# Shaping a minibinder against a SnoaL-like domain

The target is a SnoaL-like domain-containing protein from Gammaproteobacteria: MAATVTANLSDNLHRALEEHDLNLLLSLYADDADLRVIDQRHPPSTPLELHGKEAITNYFREIFERPLTHRIEEEVVADDHMAFTEACEYADGMRVFCSAMMQLRDGKIVREVDVQAWDETTH

The starting minibinder has 87 residues: SEEERELRRELRRLLELDPEHGRELLEILRELQRKLAKAKTPDQRFLAMRAFDRDVTELALRVSPRSRRIAEQIRRVVFRIHPVSFL

Co-folded model of the target and the binder:
């Protein structure tokens, strides 16, 4: 059922991000999923574009190897979409905020747009 | 590549407009290149890009608005050449 599948997706997303569980995270994406990242260095005209599970895997593998903590703060769940905000912090105190919008199909993420921002303060 | 040509063009613009800070940015770019040439892991490349980003931010705080826009454009081009997320 769509509501049960979406609730399981939410629970698994929380666990995957907070525990750096790469395999669990990747299981949530469709094989042909697209992920777009817009941030202070990848503006809307030239976003970071990741097409397919291999590219998405490489992206998250690198992130999960960093001393970065992930905490989902706000979440909205609908039948064919999910959105969340995420507060992340590096061990040295650098903070990164992410807002994610995900389109769902058959209980999998098929399309995601992340908007990220971080503190520009030096030292 | 087209990105590399754009990078050279923008750097030339900055060197003409603001030679002191253009030379400083050139040294920042050279240091990034040296670090990337030595990098053996994705984490090392990430740290090199983060250091580059910090150095450009510090430079941008000390320059005129025109110089800042060029330095920030150069940074955007570098992130297109070496895509990395800070998340």

The binder's third and fourth helices meet target loops carrying R41, R66, D92 and E120, while its C-terminal tail reaches toward the target's strands. Every structure and outcome here comes from computation, with nothing measured. Each mutant carries one or two swaps and is compared with the template, the best design so far.

## The tail and the helical face

Binder F86 lies against target M94 and W118, its backbone hydrogen-bonded to Y90. Is F86I predicted to bind worse? Yes, worse. The mutant cannot be placed with confidence, so its contacts are unknown. Perhaps isoleucine cannot replace a broad ring against these greasy neighbours.

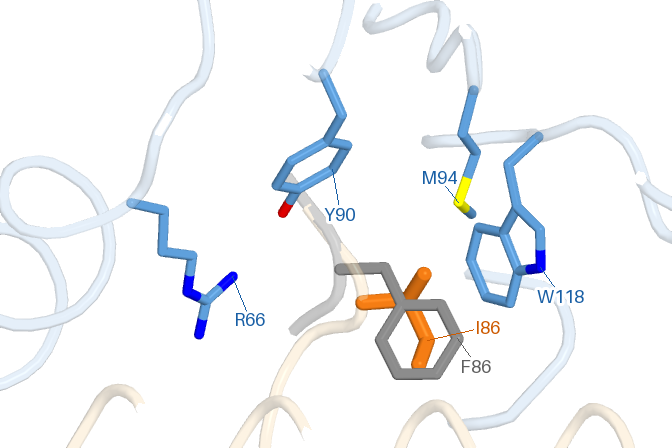
F86I near target Y90, M94 and W118, with the old side chain gray, the new one orange and target residues blue. These views use one predicted model apiece and draw its polar contacts as dashes; the text follows the consensus of the predictions, so the two can differ.

In helix 3, P42 touches target E62, and F46 rests on target R66 and Y90. Is P42K/F46L a favourable change for predicted binding? No, it is strongly unfavourable. No reliable pose emerges. Losing the aromatic ring could matter, but so could replacing proline with lysine.

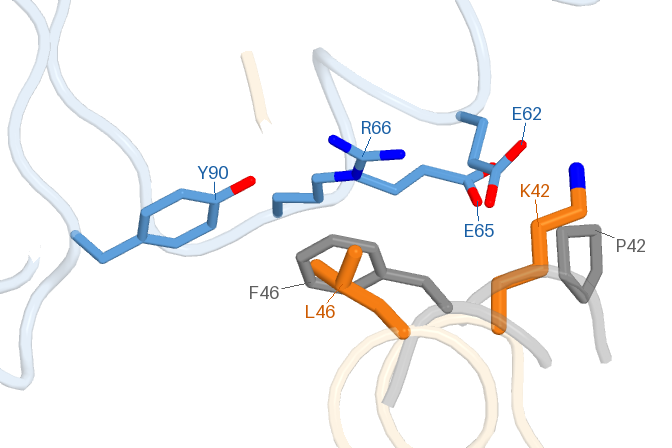
P42K/F46L beside target E62, R66 and Y90.

Binder R50 forms a salt bridge with target D92 and touches M94, while R75 in helix 4 presses against the similarly charged target R41. Does R50H/R75L weaken or strengthen the modelled grip? It weakens it. The pose is uncertain; histidine may not replace the salt bridge, or leucine may suit its polar surroundings poorly.

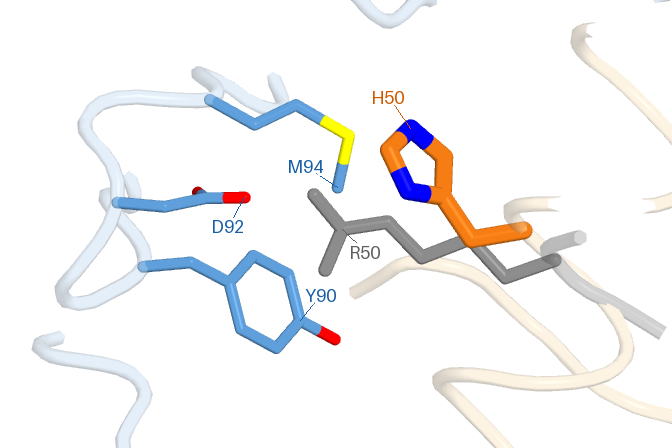
R50H with target Y90, D92 and M94.

T57, in helix 3, hydrogen-bonds to target E120. What does T57S do to predicted binding? Essentially nothing. Serine only grazes target R41 and E120, suggesting that the original bond contributes little.

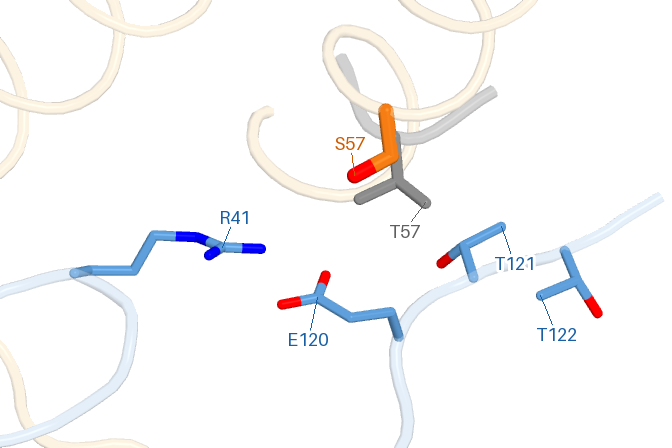
T57S near target R41 and E120.

Binder R54 leans on target T122, and R75 on target R41. Would R54K/R75Y be preferred over the template? No, the template is predicted to bind far better. With no trustworthy pose, contacts cannot explain the drop or say which swap causes it.

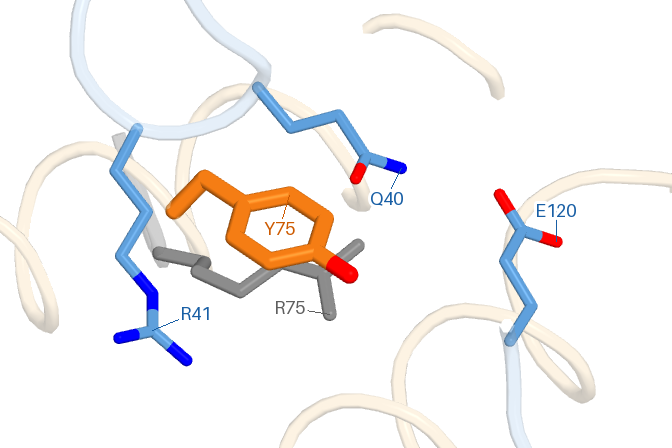
R75Y beside target Q40, R41 and E120.

## Helix 4 and the end of the chain

R76, in helix 4, contacts target P43. Is R76I expected to bind worse? No, better, and it becomes the template. Isoleucine keeps the P43 contact and also meets target R41. A compact hydrophobe probably suits the proline ring, and it removes a positive charge near that arginine.

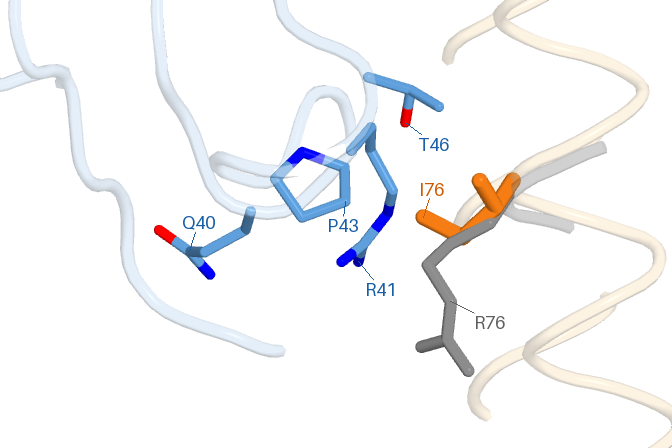
R76I with target R41, P43 and T46.

Binder R50 pairs with target D92, while tail residue S85 hydrogen-bonds to target Y59 and Q116. Does R50Y/S85L help predicted binding? No, it hurts greatly. Tyrosine hydrogen-bonds to D92 and still touches M94. Leucine contacts target V37, L48 and Y59 but loses serine's side-chain bonds, and the backbone of binder L87 switches partners from R66 to Q116. Disturbing the tail's polar network is a plausible cause, though neither swap is isolated.

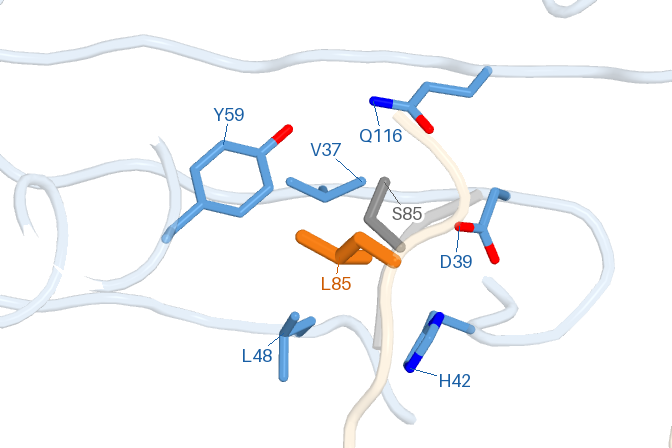
S85L among target V37, L48, Y59 and Q116.

Binder F79 sits against target R41, and R50 still bridges to target D92. Does R50L/F79Y loosen or tighten the predicted hold? It loosens it. Y79 keeps the R41 contact, but L50 leaves D92 and only brushes M94. Binder R54 takes over the salt bridge, and the tail's backbone bonds rearrange. The loss at position 50 may be responsible, although the added hydroxyl at 79 cannot be cleared.

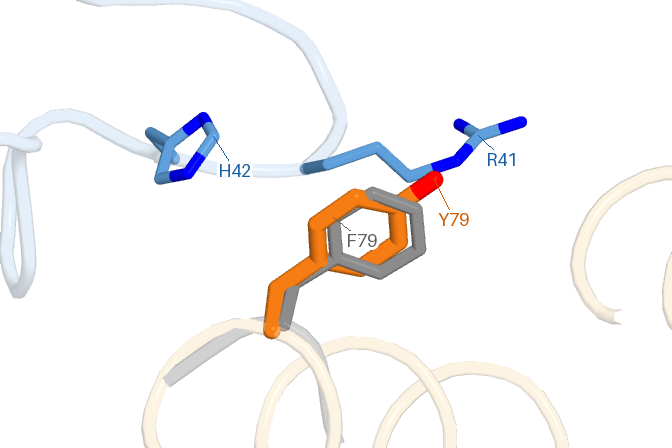
F79Y next to target R41 and H42.

Binder R75 crowds target R41, and the terminal L87 nestles among target C88, V96, C98 and Q116. What does R75Q/L87R do to modelled binding? It improves it, and both swaps join the template. Q75 touches R41 without the charge repulsion. R87 keeps leucine's side-chain neighbours and adds salt bridges to target E86 and D114, while binder T57 gains a hydrogen bond to R41. Both swaps make electrostatic sense, so they share the credit.

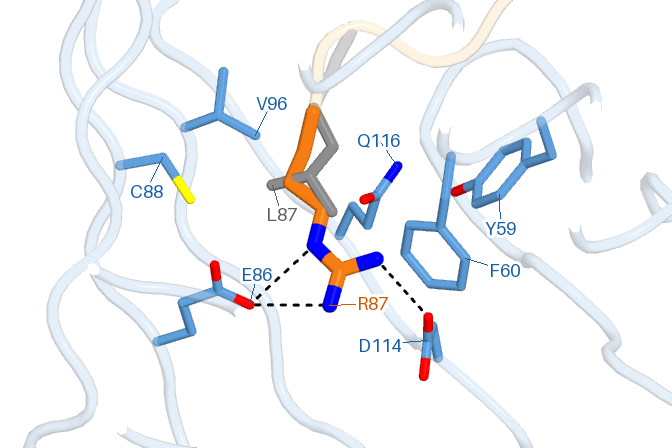
L87R among target E86, C88, V96, D114 and Q116.

## The target's loops and acidic pocket

D43, in helix 3, makes only faint contact with target R66 and P67. Would D43L be preferred over the template? Yes, it is predicted to bind better and is carried forward. Leucine settles against R66. Arginine has a hydrocarbon stem as well as a charged tip, and covering it seems more useful here than offering a loosely placed acid.

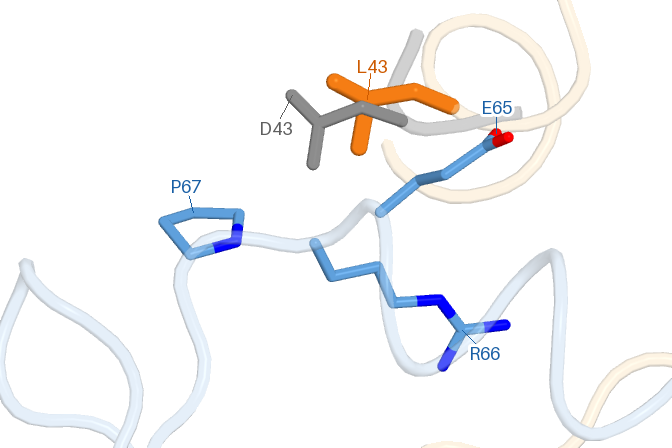
D43L beside target E65, R66 and P67.

Binder Q75 lies against target R41. Is Q75I predicted to bind worse? Yes, worse. Isoleucine still touches R41, but binder D53 stops packing against that arginine and T57 against target E120. A branched hydrophobe may unsettle this polar cluster, consistent with the earlier mutants carrying leucine or tyrosine here.

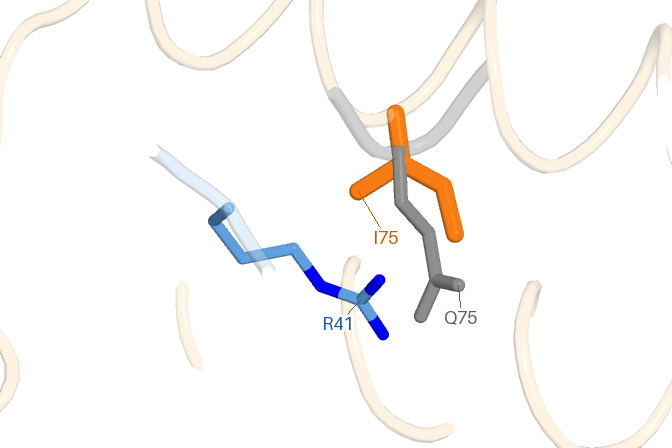
Q75I against target R41.

The terminal R87 forms salt bridges with target E86 and D114 and hydrogen-bonds to Q116. Is R87K favourable for predicted binding? It is neutral, so arginine stays. Lysine loses the Q116 bond but keeps the salt bridges, suggesting that a positive charge on a long stem is what counts.

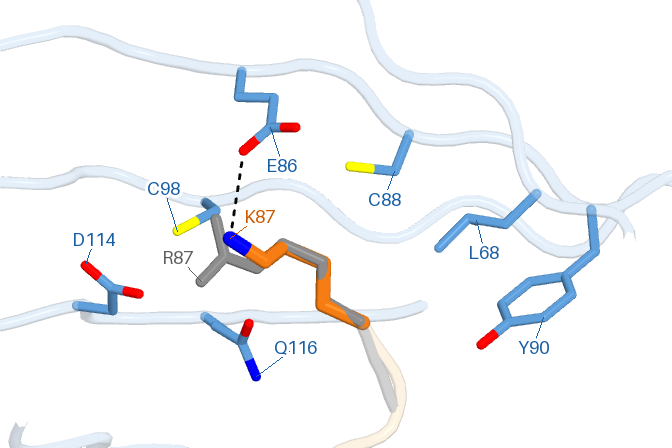
R87K with target E86, C88, D114 and Q116.

## Along helix 3

Binder P42 touches target E62, and R50 meets target D92 and M94. Does P42N/R50K weaken or strengthen the computed grip? Neither, and the template stands. Asparagine still touches E62, while lysine keeps arginine's partners and adds Y90. Proline appears dispensable, which hints that the earlier P42K/F46L drop owed more to F46L, though lysine at 42 could behave differently.

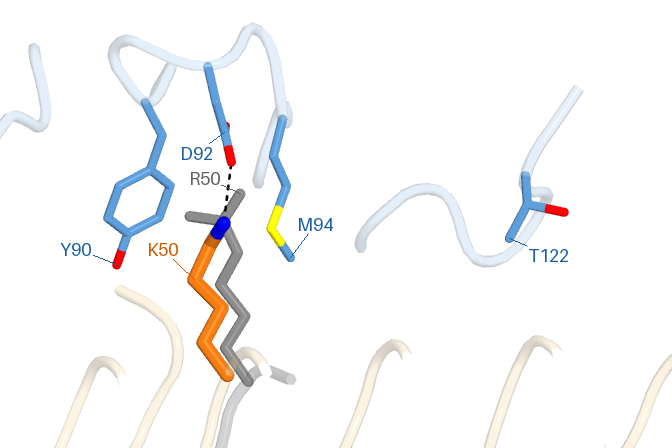
R50K near target Y90, D92 and M94.

Binder R50 again starts out paired with target D92, while A60 has no lasting contact with the target. How does R50Y/A60K affect predicted binding? It improves it, and both swaps enter the template. Y50 hydrogen-bonds to D92 and rests on M94. K60 forms a salt bridge with target E120, despite lying near the positive R41. Binder L43, F46 and L61 also gain contacts, with target E65, E62 and T121 respectively, while S85 loses its bond to Q116.

The new salt bridge may drive the gain, but it is not tested alone. Tyrosine's presence here also casts more suspicion on S85L in the earlier pairing.

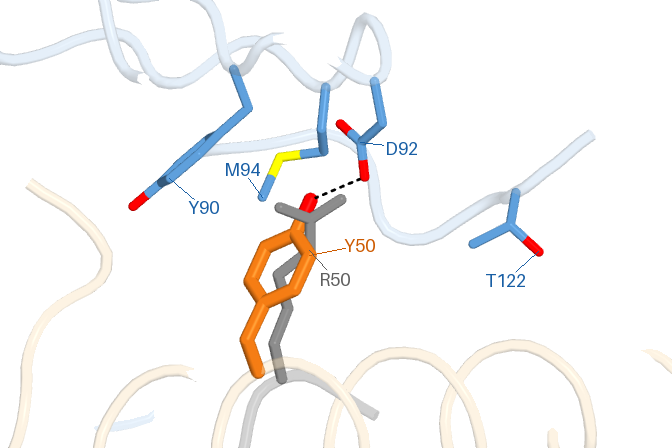
R50Y with target Y90, D92 and M94.

Binder Q44 makes no consistent target contact, and T57 now rests against target E120. Would Q44E/T57S be preferred over the template? No, they are predicted to bind about equally. E44 stays out of the interface. S57 hydrogen-bonds to target R41 and E120, and S85 regains Q116, but L43, F46 and F86 each give up a contact. The gains and losses may simply cancel.

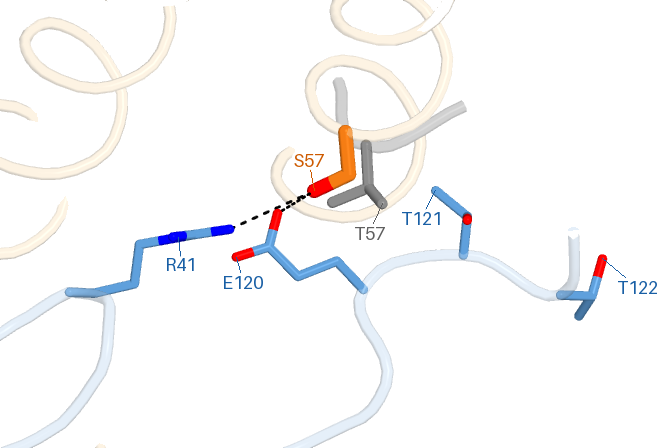
T57S beside target R41 and E120.

Binder Y50 engages target D92 and M94, and R87 reaches target E86 and D114. Is Y50P/R87S expected to bind worse? Yes, far worse. Proline has no stable target partner, and nearby helix 3 contacts with target E62 and E65 disappear. Serine still touches target C88 and V96 but forms no salt bridges. A distorted helix and an uncharged side chain in the acidic pocket could both contribute.

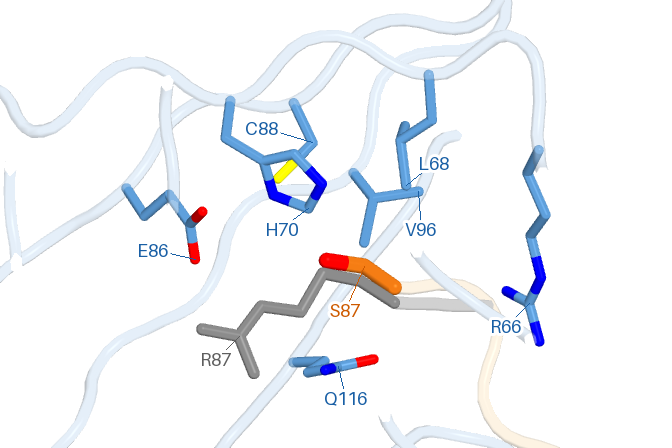
R87S among target E86, C88, V96 and Q116.

## The whole interface

The best design combines D43L, R50Y, A60K, R75Q, R76I and L87R: SEEERELRRELRRLLELDPEHGRELLEILRELQRKLAKAKTPLQRFLAMYAFDRDVTELKLRVSPRSRRIAEQIQIVVFRIHPVSFR

It is predicted to bind far better than the starting design, with a confidently modelled interface.

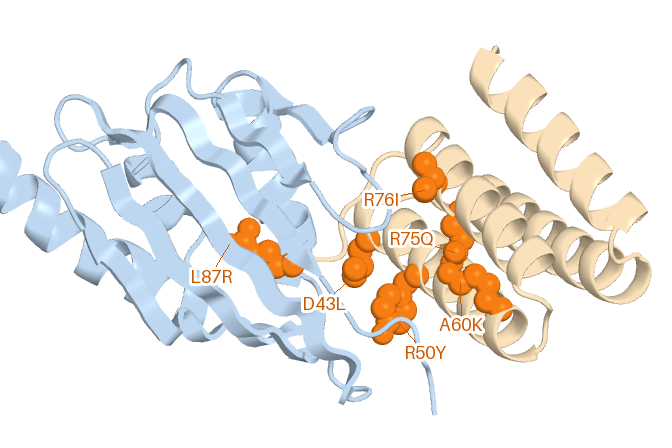
The final complex, with the target pale blue, the binder pale orange and the changed side chains as orange spheres.

In the tail, the predictions favor a long, positive side chain at binder position 87, arginine or lysine, to reach target E86 and D114. They favor phenylalanine over isoleucine at 86, against target M94 and W118, and, less certainly, a small polar serine at 85 beside target Y59.

On the helices, the clearest predicted gains come from hydrophobes: leucine at 43 against target R66, and isoleucine at 76 against target R41 and P43. Paired swaps suggest keeping phenylalanine at 46, lysine at 60 for target E120, and a residue at 50 that can bond to target D92 while covering M94, such as tyrosine, arginine or lysine. Beside target R41, the best design has neutral, polar glutamine at 75, along with the original D53 and F79. Position 57 accepts serine or threonine.

The predictions argue against isoleucine at 75 and 86. With less certainty, because these swaps come in pairs, they also discourage leucine or tyrosine at 75, leucine at 46 or 85, histidine, leucine or proline at 50, and a short, uncharged side chain at 87.